# Side-chain chemistry of a minibinder against a helix-turn-helix regulator

The site on this helix-turn-helix transcriptional regulator from Neisseriales mixes leucine-rich helical surfaces with charged side chains and flexible-looking loops. A binder must cover the nonpolar patches without stranding the polar groups beside them.

Target sequence: MMQSHTHLTARQLAELLNVSKRTLETLIADGQAPAHYLIGRTRRWDPVVVQAWVAERTAARTEKLLGADIGGK

Starting design, an 89-residue minibinder: DERIERLIRTLREQARIIDNAINSMPESSPDKEALRETLRGLNREYDELVRREAEEEDDDNFLIAVIRFQLLLDQLIQLLIDVIKASQQ

All structures and binding outcomes here were computed, not measured. Initially, the binder's third helix ran from target T6 to L65, with support from its first helix. Each step was compared with the working design, the best so far. Residues belong to the binder unless marked as the target's.

## 1. I64V/I81W

I64V/I81W was predicted to be very harmful. On helix 3, I64 had rested against target L8 and L16, whereas the shorter valine only grazed the latter. W81 kept isoleucine's contacts with target K64 and L65 and added A68, but I77 lost target L65. Either thinner packing or the bulky ring could have been responsible, and both were discarded.

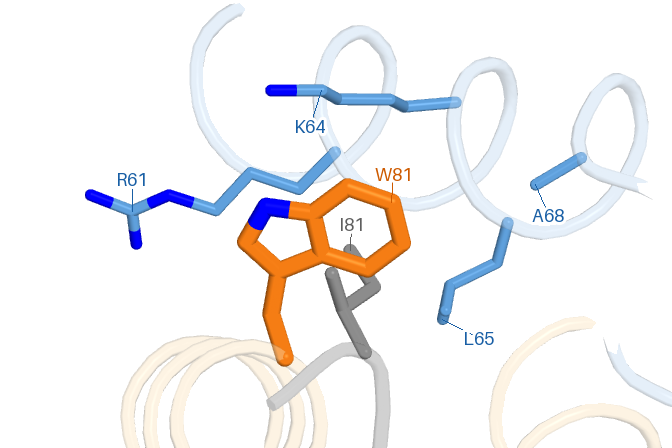
I81W beside target R61, K64, L65 and A68, with the old side chain gray, the new one orange and target residues blue. Here and below, any dashes link polar atoms that lie close in one sampled model; the description keeps to bonds found in a majority of the models.

## 2. Q75K

Q75K left predicted affinity essentially unchanged. Neither glutamine nor lysine at this helix 3 position touched the target consistently, so the added charge had no evident partner. It was not kept.

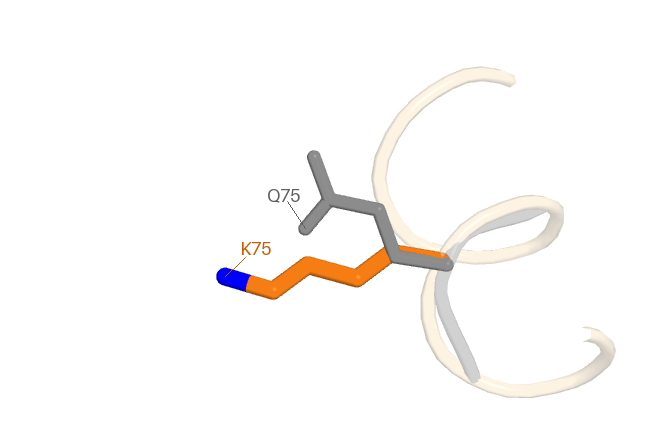
Q75K, with no target residue near enough to draw.

## 3. I67L/L80I

With I67L/L80I, the binder was far less likely to bind, by the model. On helix 3, I67 had contacted target L16, V50 and Q51, and L80 had met target L65. The variant could not be placed reliably, leaving no new contacts to interpret. These isomers differ in branching, which may have upset a close fit. The pair was rejected.

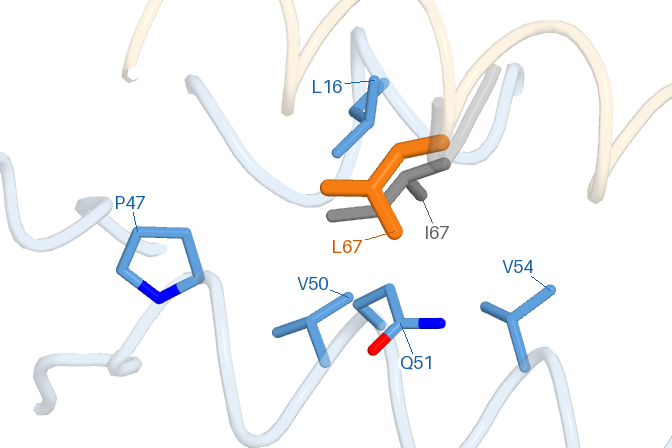
I67L among target L16, P47, V50, Q51 and V54.

## 4. D60S/D74Q

D60S/D74Q was predicted to be harmless. At position 60 on helix 3, contact with target T6 became a hydrogen bond to its backbone. Q74 gave up aspartate's salt bridge to target R61, instead touching target R57 and hydrogen-bonding to target T58 and the V54 backbone. The new bonds may have offset the lost ion pair. Neither mutation was retained.

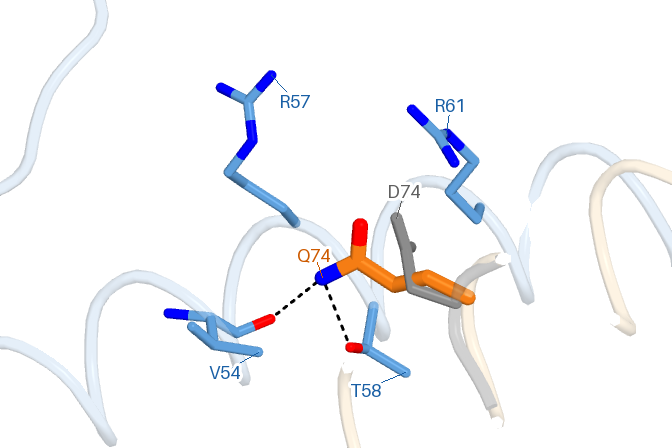
D74Q near target V54, R57, T58 and R61.

## 5. I67A/K85E

Predicted affinity rose with I67A/K85E, which became the working design. Alanine lost isoleucine's contacts with target L16 and V50, keeping only Q51. Further along helix 3, E85 brushed target K64, where lysine had made no lasting contact. Elsewhere, A21 gained target L65 and D60 gained target P47. A smaller residue 67 may have let the helix settle, or the charge reversal may have suited the target's lysine; the two effects were not separated.

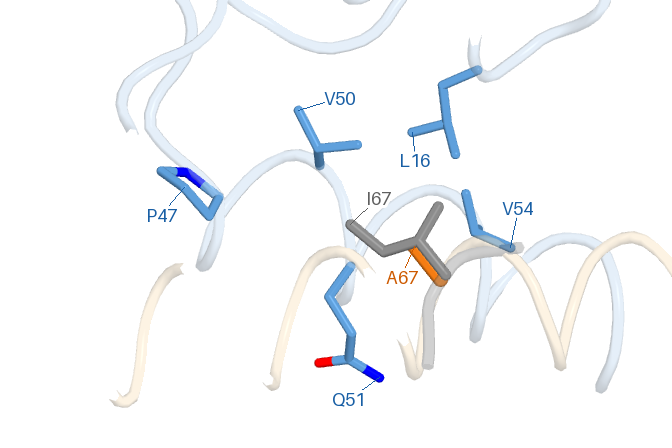
I67A among target L16, P47, V50, Q51 and V54.

## 6. A21K

A21K was predicted to be helpful and was carried forward. On helix 1, alanine had touched target L65 and I70. Lysine still lay against target L65 and also hydrogen-bonded to its backbone. Carbonyls at a helix end often lack partners, so a long side chain tipped with a positive donor plausibly suited this spot.

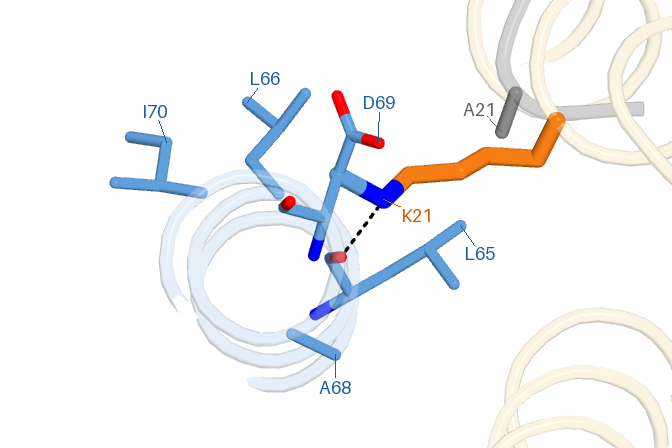
A21K near target L65, L66, A68, D69 and I70.

## 7. I8L/Q78E

By the model, I8L/Q78E left the binder about as likely to bind. Residue 8, on helix 1, stayed clear of the interface. On helix 3, glutamate turned Q78's hydrogen bond with target R61 into a salt bridge, perhaps adding little because D74 already paired with that arginine. The working design stood.

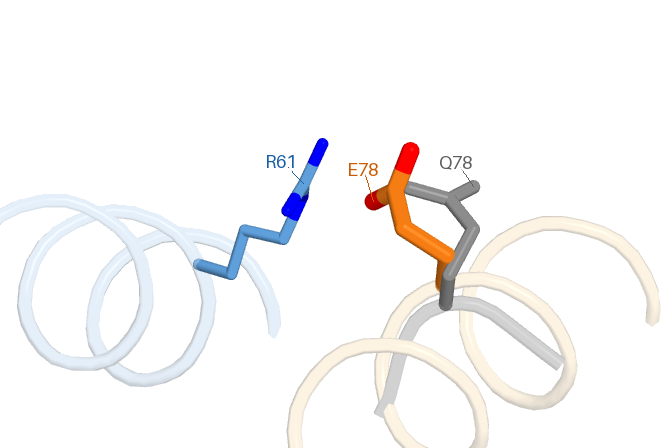
Q78E beside target R61.

## 8. Q78E/Q88N

Q78E/Q88N also proved neutral in the prediction. E78 again bridged to target R61. At the end of helix 3, Q88 had only skimmed target G72, whereas asparagine hydrogen-bonded to the backbone of target D69. K21 gained a bond to the target L66 backbone. These additions brought no evident benefit, and the pair was set aside.

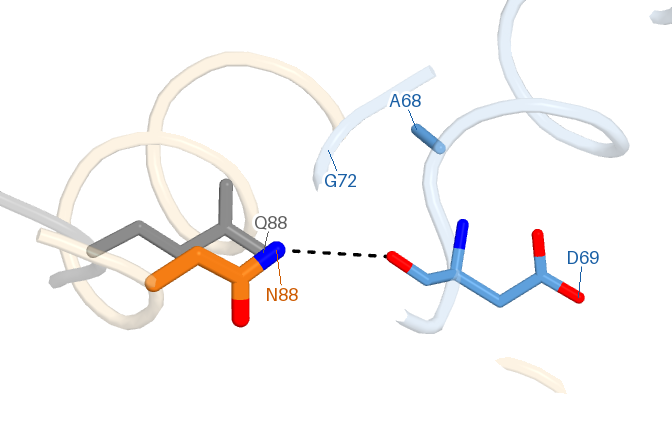
Q88N near target A68, D69 and G72.

## 9. R68K/I77V

R68K/I77V lowered predicted affinity and was dropped. Both positions lie on helix 3. Lysine preserved arginine's contact with target L16, but V77 kept only target R61 and L65, losing T62. K21 also lost its bond to the target L65 backbone. Looser packing around the smaller valine was a plausible cause, although R68K could have contributed.

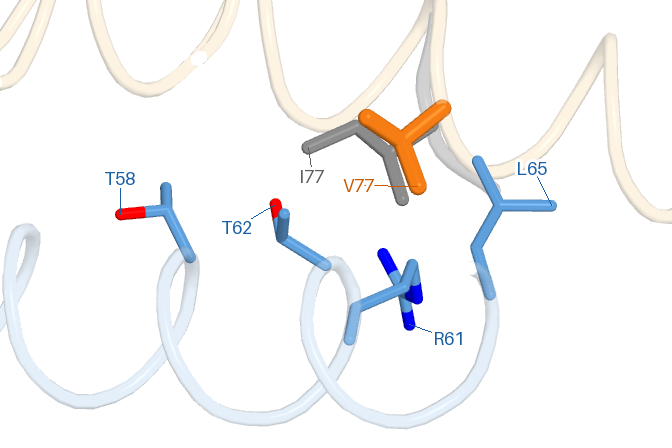
I77V among target T58, R61, T62 and L65.

## 10. E33A

E33A was predicted to be harmless. This helix 2 position had no persistent target contact before or after, which probably explains why removing its charge mattered so little. The working design kept glutamate.

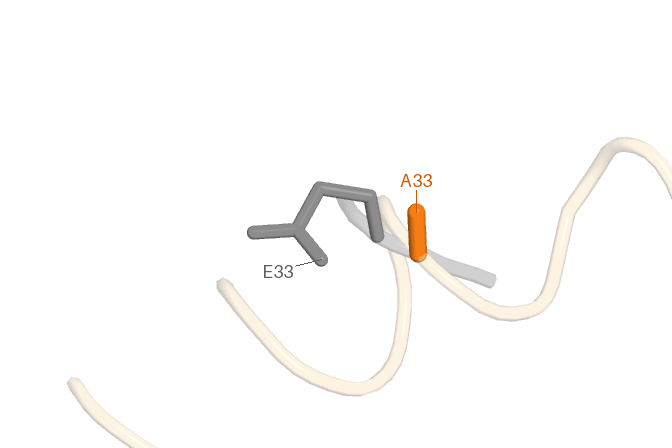
E33A, with no target residue within drawing range.

## 11. D60Q/N61D

D60Q/N61D made binding less likely, by the model, and was rejected. D60 had hydrogen-bonded to target T6 and H7, despite sitting near the like-charged target D46; glutamine retained only the contact with target P47. Residue 61 traded a light touch on target T6 for a hydrogen bond to target H5. The lost bonds may have outweighed both this gain and any relief of repulsion.

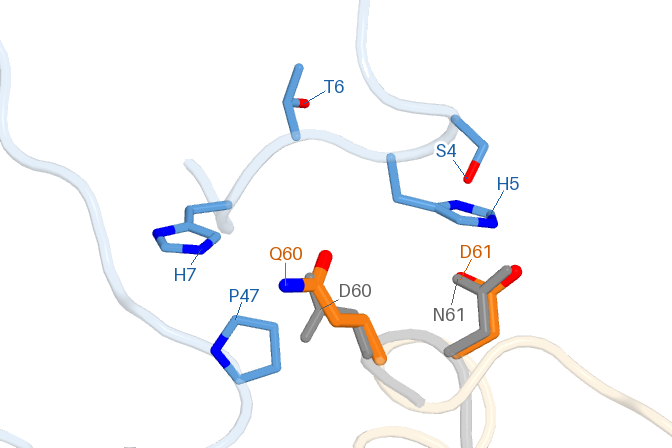
D60Q/N61D near target S4, H5, T6, H7 and P47.

## 12. M25I/Q88N

M25I/Q88N gave higher predicted affinity and became the working design. In the loop after helix 1, isoleucine settled against target I70, where methionine had found no stable partner. N88 exchanged glutamine's glancing contact with target G72 for backbone hydrogen bonds to target D69 and G71, and K21 bonded to the target L66 backbone. Since Q88N brought no gain in step 8, the nonpolar contact may have mattered, alone or together with asparagine.

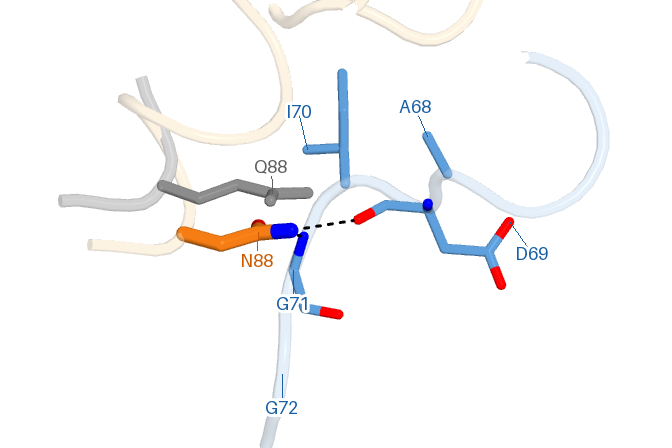
Q88N beside target A68, D69, I70, G71 and G72.

## 13. I84L

I84L was predicted to be harmful, so isoleucine stayed. From late in helix 3, it had packed against target A68, D69 and I70. Leucine lost target I70 and only grazed target L65, A68 and D69. With size unchanged, isoleucine's branching near the backbone apparently fitted this loop better.

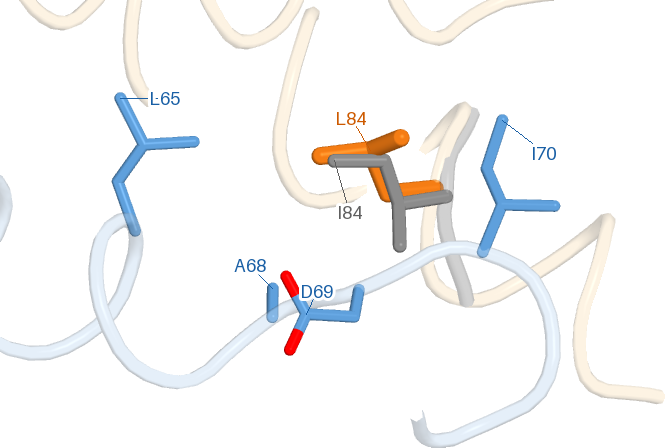
I84L near target L65, A68, D69 and I70.

## 14. N23S/D74G

Predicted affinity barely moved with N23S/D74G, which was not adopted. Residue 23, on helix 1, remained out of contact. Glycine replaced the salt bridge to target R61 with a hydrogen bond from the binder backbone, while Q78 lost that arginine and Q14 gained a hydrogen bond to target T62. As in step 4, the ion pair appeared replaceable.

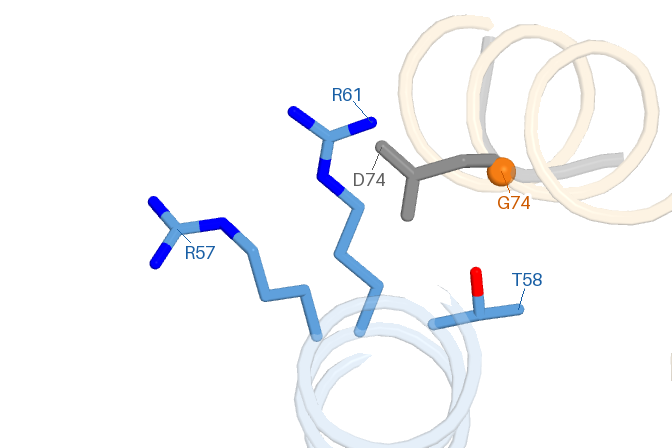
D74G near target R57, T58 and R61.

## 15. Q78E

Q78E alone was predicted to be harmless and was not kept. A salt bridge again replaced the hydrogen bond to target R61, with packing preserved. This arginine seemed equally content with an amide or a carboxylate.

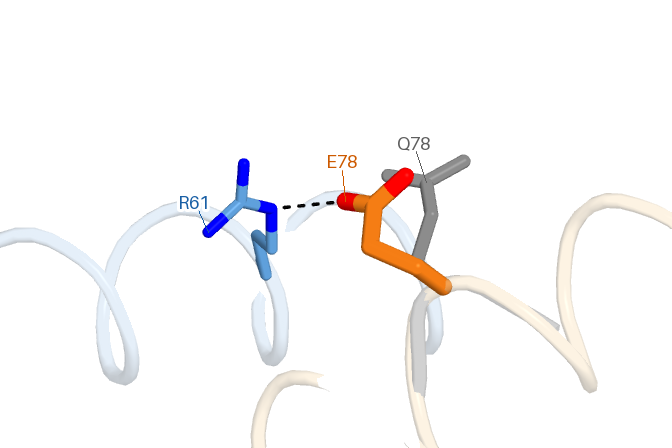
Q78E next to target R61.

## 16. I17V/K21A

I17V/K21A reduced predicted affinity and was discarded. On helix 1, valine kept target L66 but lost target T62. Alanine still touched target L65, yet forfeited lysine's backbone bonds to target L65, L66 and A68 and its salt bridge to target D69. N88 lost its backbone bonds too. The result agreed with step 6, though I17V may have shared the cost.

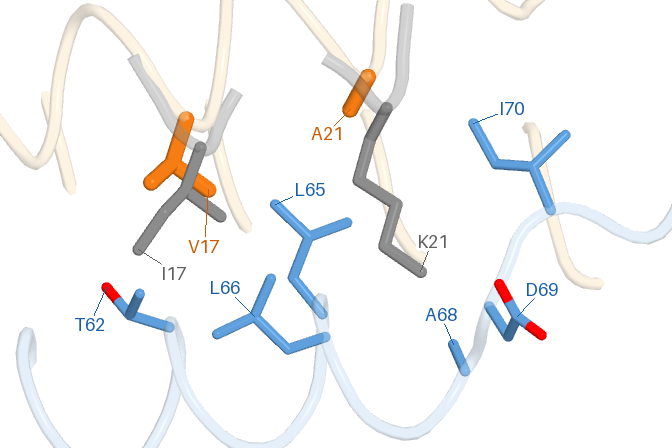
I17V/K21A among target T62, L65, L66, A68, D69 and I70.

## What the predictions favor

The best design carried A21K/M25I/I67A/K85E/Q88N and was far more likely to bind than the start, by the model, with a confidently predicted interface.

Final design: DERIERLIRTLREQARIIDNKINSIPESSPDKEALRETLRGLNREYDELVRREAEEEDDDNFLIAVARFQLLLDQLIQLLIDVIEASNQ

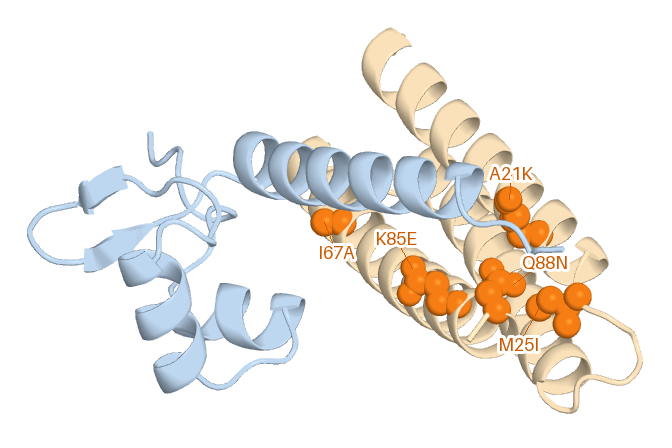
The final complex, with the target pale blue, the binder pale orange and side chains that differ from the start as orange spheres.

The predictions favored a largely nonpolar face, with I64 and L71 covering target L8, L16, L17 and V54, and I17, I77, L80 and I81 gathered around target T62, L65 and L66. Q70 supplied a hydrogen bond to target Q51. At the target's C-terminal helix end and loop, the clearest preferences were a long, positive donor at 21 and isoleucine at 84. Small A67 with acidic E85, and nonpolar I25 with the short amide N88, were favored as pairs.

Positions 74 and 78, facing target R61, tolerated substitution, and noncontacting positions offered no evident gain. The predictions argued against leucine at 84 and, less conclusively because the mutations were paired, against valine at 17, 64 or 77, tryptophan at 81, the isomer swaps at 67 and 80, and loss of residue 60's hydrogen bonding near target T6.